# Tuning a nanobody against an EthD domain-containing protein

The target is an EthD domain-containing protein from Hypocreales.

Target sequence: MSYVVTVLYPHREGATFDHKYYLDKHMPLVDRHWKPAGLQKWEIVDFDFSADGKAPQFSVAAVLTWKDEESSKAALAGPGGAEIVGDIVKFSSEQPIIIAGRLAATG

Starting nanobody, numbered sequentially along the chain: QVQLVETGGGLVQAGGSLRLSCAASGNISSLIVMGWYRQAPGKQRELVAAITSGGGPVYADSVQGRFTISRDNAKNAVYLQMNSLTPEDTAVYFCNAYIARSIPVLILKGYWGQGTQVTVSS

Modelled complex:
Amino acid sequence: MSYVVTVLYPHREGATFDHKYYLDKHMPLVDRHWKPAGLQKWEIVDFDFSADGKAPQFSVAAVLTWKDEESSKAALAGPGGAEIVGDIVKFSSEQPIIIAGRLAATG
Amino acid sequence: QVQLVETGGGLVQAGGSLRLSCAASGNISSLIVMGWYRQAPGKQRELVAAITSGGGPVYADSVQGRFTISRDNAKNAVYLQMNSLTPEDTAVYFCNAYIARSIPVLILKGYWGQGTQVTVSS
Repeated sequence: MSYVVTVLYPHREGATFDHKYYLDKHMPLVDRHWKPAGLQKWEIVDFDFSADGKAPQFSVAAVLTWKDEESSKAALAGPGGAEIVGDIVKFSSEQPIIIAGRLAATG
Repeated sequence: QVQLVETGGGLVQAGGSLRLSCAASGNISSLIVMGWYRQAPGKQRELVAAITSGGGPVYADSVQGRFTISRDNAKNAVYLQMNSLTPEDTAVYFCNAYIARSIPVLILKGYWGQGTQVTVSS
């Protein structure tokens, strides 16, 4: 059963996010380590606004679709996890919040 | 709530050694990734070393071969052995941990310690 890991980078005044580094350096690093480990796809969302018309609570999300829960947890604890997490300071002033769950439905 | 406490910083002469320790306390399901970062005045915070629950340490190029990261899962602790120190290693060193909590959903969140000063005199 597919398992979705969502990585949310908080929005706040003064926060920075280097989109060029993220797409040119960080995501290839993710591909190198995690595609062989069961990552099936990733999708990046740049948030524009919240429904109440205010600034969004998060600026960027990475939506990572994994083969299954076990693969996602093993990959984070495995050889690439330290390298990928350690790279975050190069592109984000903010530490992400990571939530995950099973893929319940598609349409 | 979760707290990270660093110890072991101080003043040391070039060529010397220090051992940094970081212990996590509070409501912790598991420690997934732990690491050491440093920030010198006027510079951005940079990764020094990180290690996962399964091992697999990674090091910044500038410290490779001189620093060793290790962890004690029973104590929820991570250590940084710093050998052959140079004045360029002078910085505030911060512990970081990504900690899983399962209430009500699985949440993985990063935490910083308060930092410990390392000063290497020539």

Every structure here is computed, and each mutation's effect is inferred from a model's scoring of the predicted interface, not measured.

## 1. What does G to D at position 56 do?

Prediction: The candidate ranks better and becomes the current lead. In the binder's CDR2, G56 only grazes target P79 and A82, while D56 rests against the target's loop at G78 and P79. Glycine has no side chain, so aspartate probably helps by filling unused space beside that loop.

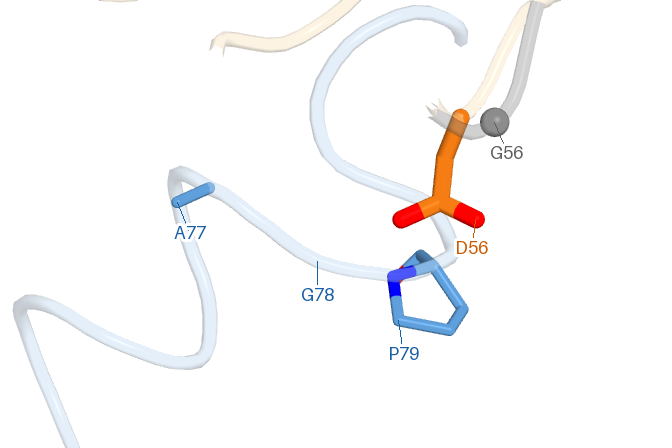
G to D at binder position 56 near target A77, G78 and P79, with the old side chain gray, the new one orange and target residues blue. The close-ups each come from a single predicted structure, whose polar contacts are dashed; the description keeps to bonds found in a majority of the models.

## 2. How does Y to D at position 98 fare?

Prediction: It is far inferior by the score, and the current lead stands. Y98 in the binder's CDR3 lies against target V85, Q95 and P96 and hydrogen-bonds to Q95. With aspartate, the model cannot place the binder reliably. A short, charged side chain is probably a poor cover for this largely nonpolar patch.

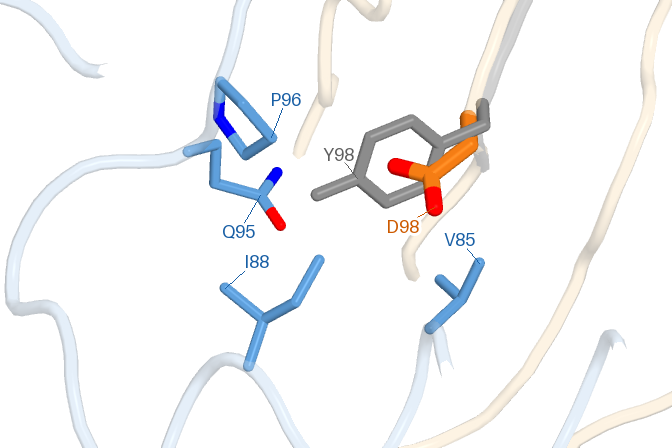
Y to D at position 98, overlaid on the earlier pose with target V85, I88, Q95 and P96.

## 3. And Y to L at position 98?

Prediction: This also ranks far worse and is dropped. Again, no trustworthy arrangement of the complex emerges. Leucine is nonpolar, but it lacks tyrosine's broad ring and cannot replace its hydrogen bond to target Q95. Hydrophobicity alone appears insufficient here.

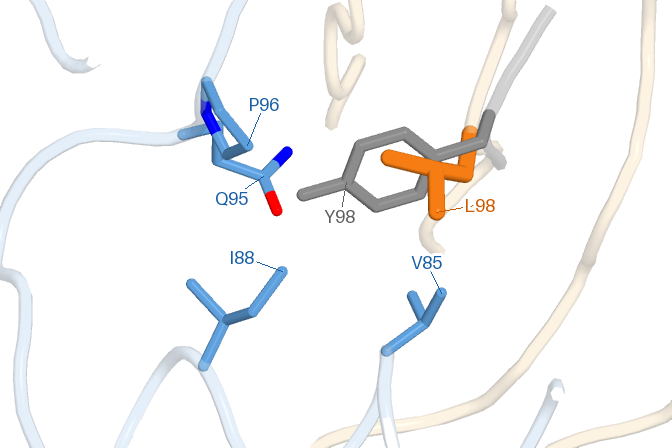
Y to L at position 98, overlaid on the earlier pose with target V85, I88, Q95 and P96.

## 4. What comes of G to A at position 54?

Prediction: The ranking is about level, so glycine stays. G54 in the binder's CDR2 makes a backbone-to-backbone hydrogen bond with target A77, whereas alanine only brushes that residue. The bond seems dispensable on its own.

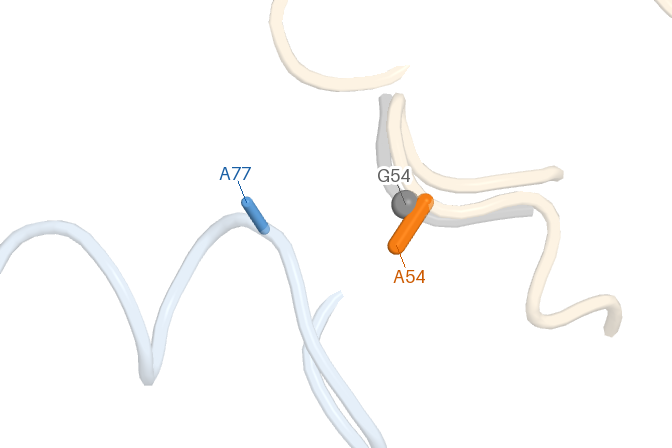
G to A at position 54, beside target A77.

## 5. Does I to L at position 107 matter?

Prediction: By the score it hardly does, and the mutation is not kept. I107 in the binder's CDR3 skims the target strand at I97, I98 and I99, while leucine settles against I97. The two isomers are similar in size and hydrophobicity, which may explain the tie.

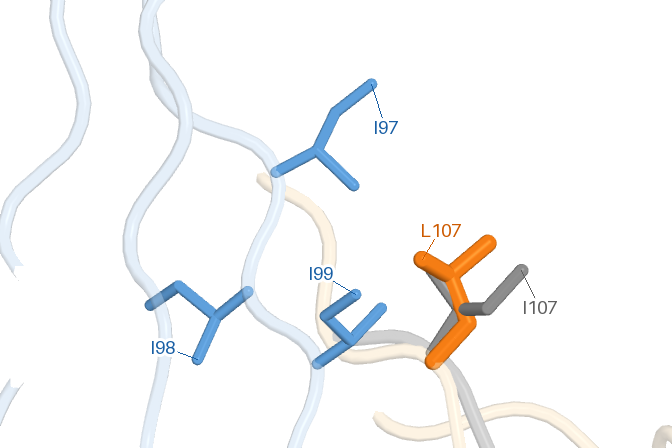
I to L at position 107, along target I97, I98 and I99.

## 6. What about P to T at position 57 with L to M at position 108?

Prediction: The pair is superior by the score, and both mutations join the current lead. In the binder's CDR2, P57 has no consistent target contact, and T57 just reaches target A82. In CDR3, M108 keeps leucine's side-chain contact and backbone hydrogen bond with target I98, and also touches target L76.

Nearby, binder D56 gains hydrogen bonds to the backbone of target G80 and A82, while binder A50 eases away from A82. Flexible methionine may bridge the target's strand and helix, and replacing rigid proline may let CDR2 adjust. Since the mutations arrive together, neither can take the credit.

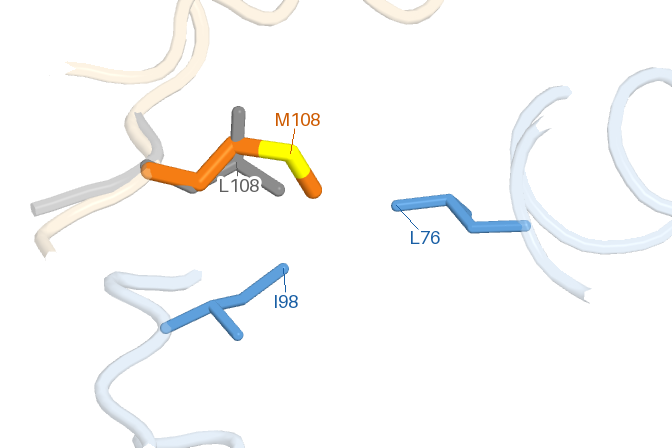
L to M at position 108, with target L76 and I98.

## 7. What happens with L to I at position 31?

Prediction: The candidate ties with the current lead and is set aside. Neither side chain at this CDR1 position makes lasting contact with the target, so the change of shape probably goes unfelt.

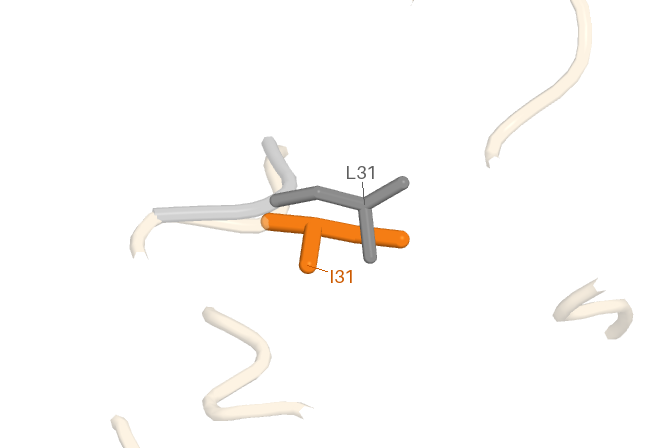
L to I at position 31, with no target residue close enough to draw.

## 8. How does S to D at position 29 compare?

Prediction: It ranks about the same, and serine remains. This CDR1 residue has no regular target contact before or after the mutation, so the new negative charge has no evident partner.

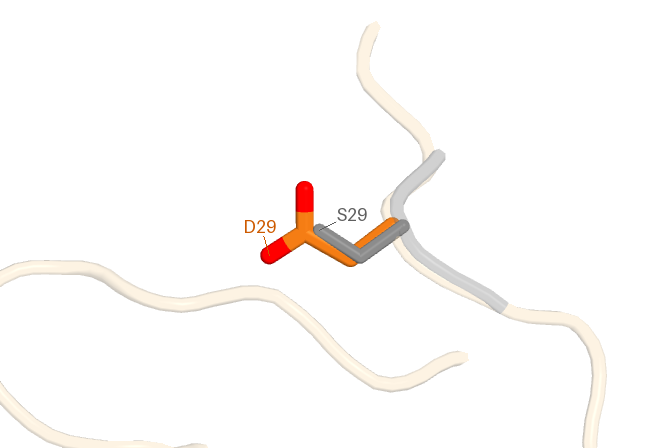
S to D at position 29, with no target residue near enough to show.

## 9. What is the effect of L to I at position 106?

Prediction: The score is essentially unmoved, and leucine stays. L106 in the binder's CDR3 lightly touches target I98, I99 and A100, and isoleucine does not sustain even that. Those glancing contacts appear to contribute little.

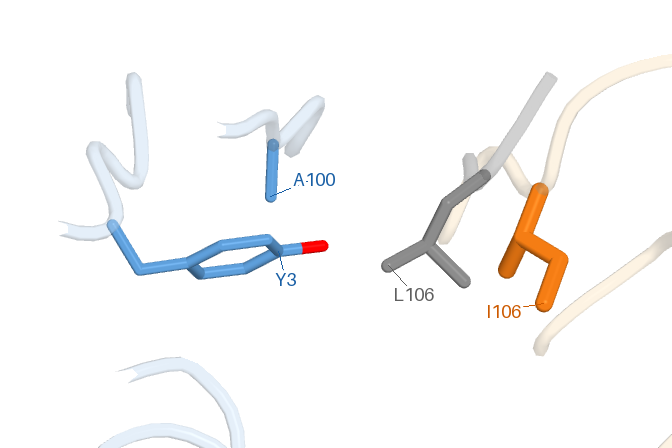
L to I at position 106, shown with target Y3 and A100.

## 10. Where does Y to H at position 111 rank?

Prediction: It lands level with the current lead and is not carried forward. Both rings at this CDR3 position only graze target Q95, so a smaller, more polar one probably has little to disturb.

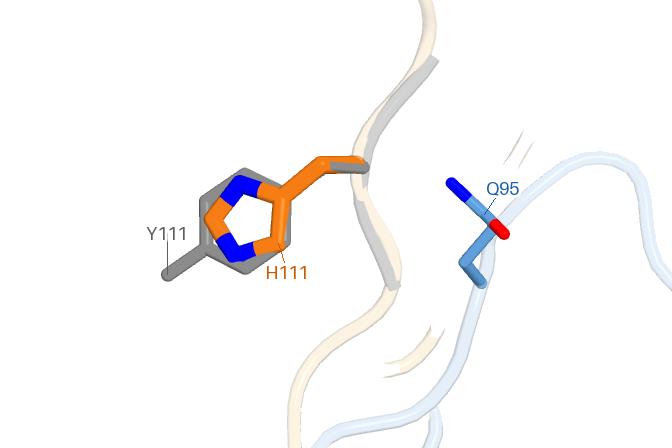
Y to H at position 111, near target Q95.

## 11. What follows from N to L at position 96?

Prediction: There is no clear change in rank, so asparagine is retained. N96 in the binder's CDR3 hydrogen-bonds to target Q95. Leucine cannot form that bond but leans against the same residue, and binder V33 picks up contact with target L76. The new packing may offset the loss, or the bond may matter little.

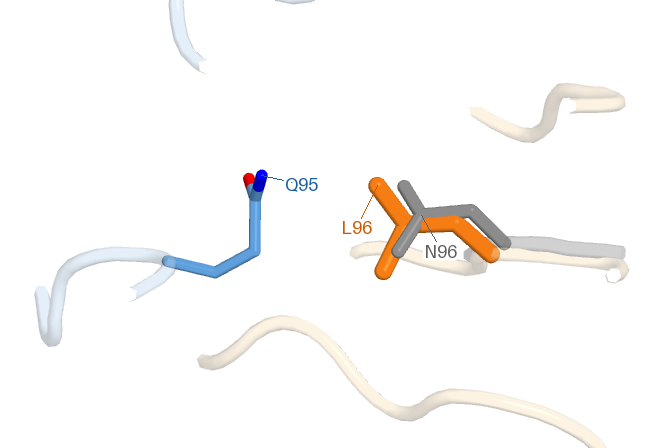
N to L at position 96, next to target Q95.

## 12. How do D to N at position 56 and Y to W at position 98 perform together?

Prediction: The combination ranks worse, and both mutations are discarded. Binder N56 still meets target G78 and P79, but hydrogen-bonds to the backbone of A77 instead of G80 and A82. Binder W98 covers target V85, Q95, P96 and I98, yet lacks tyrosine's hydrogen bond to Q95. Binder A50 regains its contact with target A82.

Losing aspartate's charge could weaken its pairing with the target backbone, and tryptophan's wider ring may not make up for the missing hydroxyl. Either mutation, or both, could be responsible.

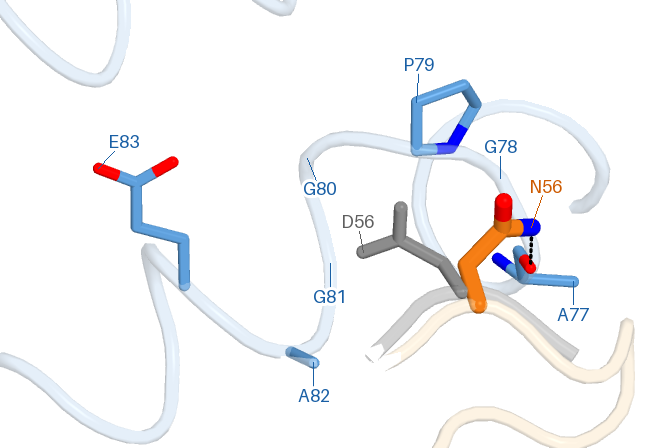
D to N at position 56, with the target stretch from A77 to E83.

## 13. What does G to L at position 54 bring?

Prediction: The result is a draw, and the current lead keeps glycine. Leucine trades the backbone hydrogen bond with target A77 for packing against that residue, and binder V33 comes into contact with target L76. Together with the alanine result, this suggests that the position has room to spare but gains little from filling it.

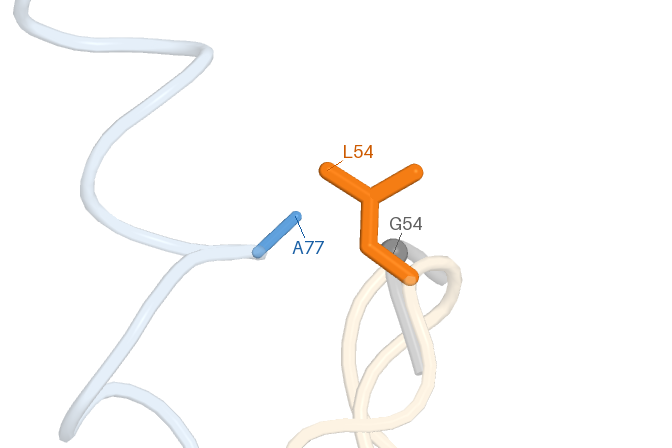
G to L at position 54, alongside target A77.

## 14. How does the score respond to A to Q at position 50?

Prediction: The candidate is far inferior and is rejected. A50 in the binder's CDR2 sits just at the edge of contact with target A82. Glutamine reaches farther along the helix, hydrogen-bonding to the backbone of target G86 and touching V89, while binder G54 loses its bond to target A77. The longer side chain probably shifts the helix's fit against CDR2, at a cost the new contacts do not repay.

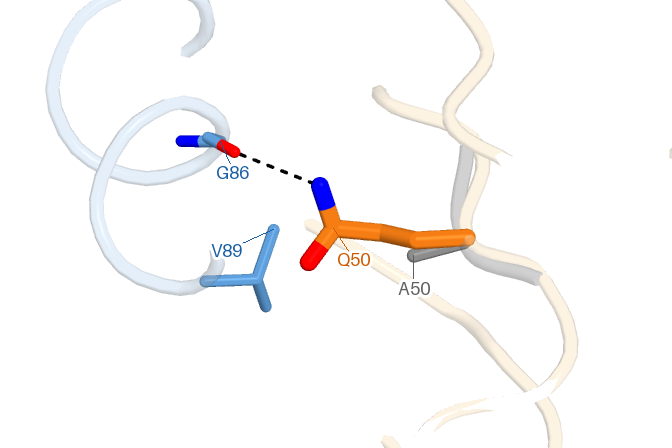
A to Q at position 50 with target G86 and V89, the old binder overlaid on the new pose.

## 15. And A to M at position 50?

Prediction: Methionine ranks worse, so alanine stays. It presses against target A82 and V85, a chemically reasonable match that the contacts alone would not mark as harmful. With both a polar and a nonpolar replacement falling behind, limited space is the likely explanation.

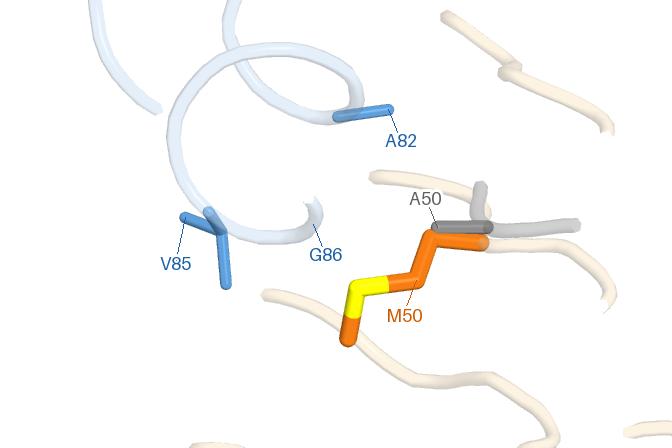
A to M at position 50, facing target A82, V85 and G86.

## 16. Does Y to F at position 111 make a difference?

Prediction: The two are about equal by the score, and tyrosine remains. Phenylalanine skirts target Q95 just as tyrosine does. As the histidine candidate also suggests, the hydroxyl at this binder position seems unimportant.

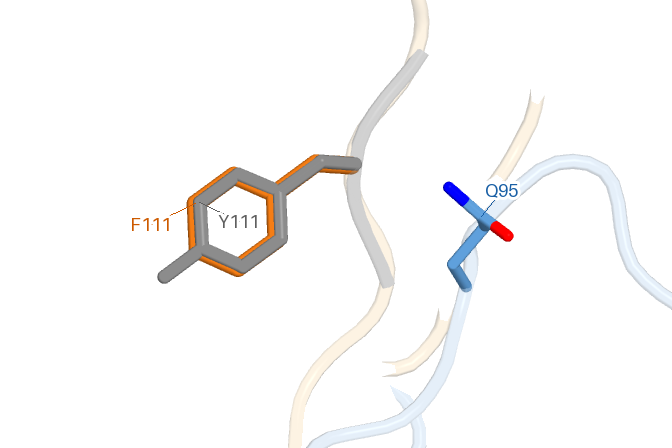
Y to F at position 111, near target Q95.

## 17. What results from G to F at position 110?

Prediction: It is inferior by the score and is not adopted. G110 in the binder's CDR3 makes only faint contact with target Q95 and P96. Phenylalanine lies against those residues and V85, the very patch that binder Y98 occupies in the current lead.

Y98 shifts toward target L76 and I98, giving up V85, P96 and its hydrogen bond to Q95. The new ring apparently evicts a residue better suited to that spot.

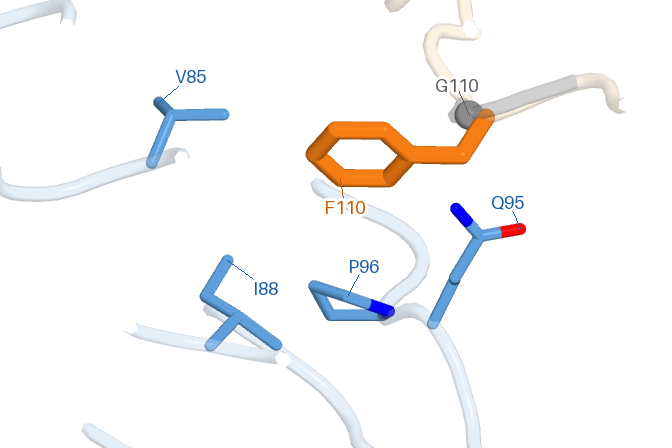
G to F at position 110, with target V85, I88, Q95 and P96.

## 18. How does I to E at position 32 play out?

Prediction: This candidate ranks better and takes over as the current lead. Both side chains at this CDR1 position touch target L76, which glutamate can do through the nonpolar part of its side chain. Binder V33 also gains contact with target L76, and binder Y98 with target I98.

Packing may be tighter overall, but each added contact also appears in candidates that do not improve. The contacts therefore leave the gain largely unexplained.

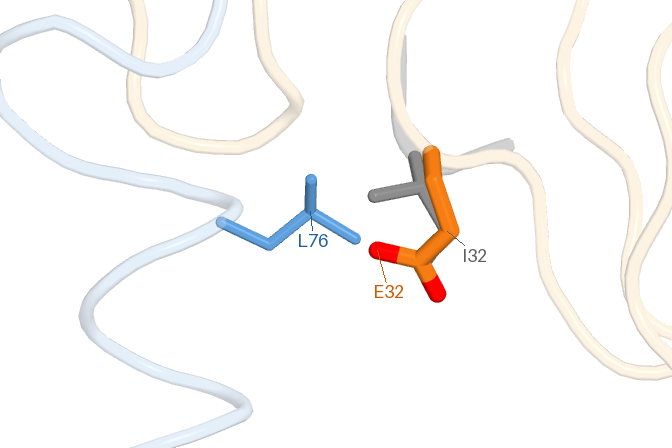
I to E at position 32, beside target L76.

## 19. What about G to H at position 110?

Prediction: Histidine ranks far worse, leaving the current lead unchanged. Glycine's light touch on target Q95 and P96 gives way to a complex the model cannot position with confidence. Crowding of binder Y98 is plausible given the phenylalanine result, though there are no reliable contacts to confirm it.

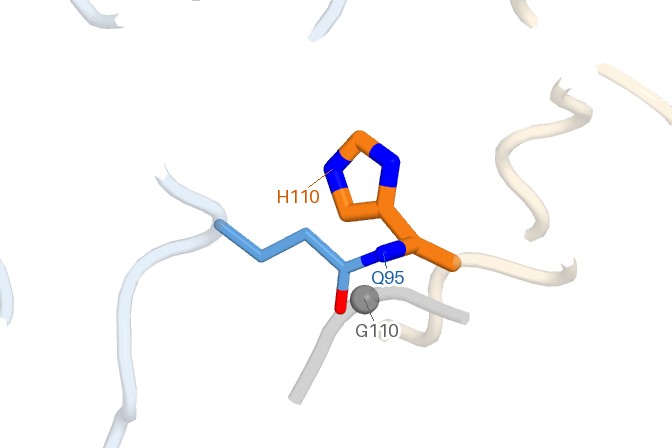
G to H at position 110, shown with target Q95.

## What this target wants from a binder

The best design is candidate 18, which ranks far better than the start and has a confidently predicted interface. It carries I to E at position 32, G to D at position 56, P to T at position 57 and L to M at position 108.

Final nanobody: QVQLVETGGGLVQAGGSLRLSCAASGNISSLEVMGWYRQAPGKQRELVAAITSGGDTVYADSVQGRFTISRDNAKNAVYLQMNSLTPEDTAVYFCNAYIARSIPVLIMKGYWGQGTQVTVSS

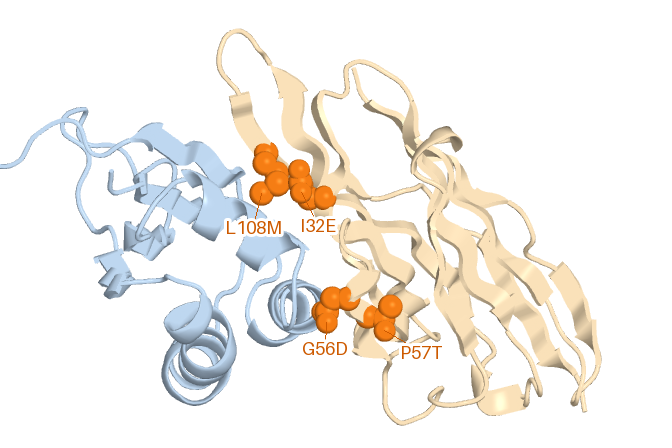
The whole final complex, with the target pale blue, the binder pale orange and side chains that differ from the start as orange spheres.

The predictions favor tyrosine at binder position 98, where its ring covers a mostly nonpolar patch around target V85, P96 and I98 and its hydroxyl can bond to Q95. They also favor aspartate at 56, against the target's G78 and P79 and bonded to the backbone of G80 and A82. Glutamate is preferred to isoleucine at 32, beside target L76. Threonine at 57 and methionine at 108 are supported as a pair, with M108 spanning target L76 and I98.

Binder V33, Y37, L47, T52 and V58 line the target's helical surface, K109 meets target I97, and W112 meets target V89 and Q95. These positions are never mutated, so their preferences remain open. The substitutions tried at 29, 31, 54, 96, 106, 107 and 111 make little predicted difference.

The predictions argue against aspartate or leucine at 98, long side chains in place of A50, and rings in place of G110. At those last two positions they favor staying small, even when a larger residue offers new contacts.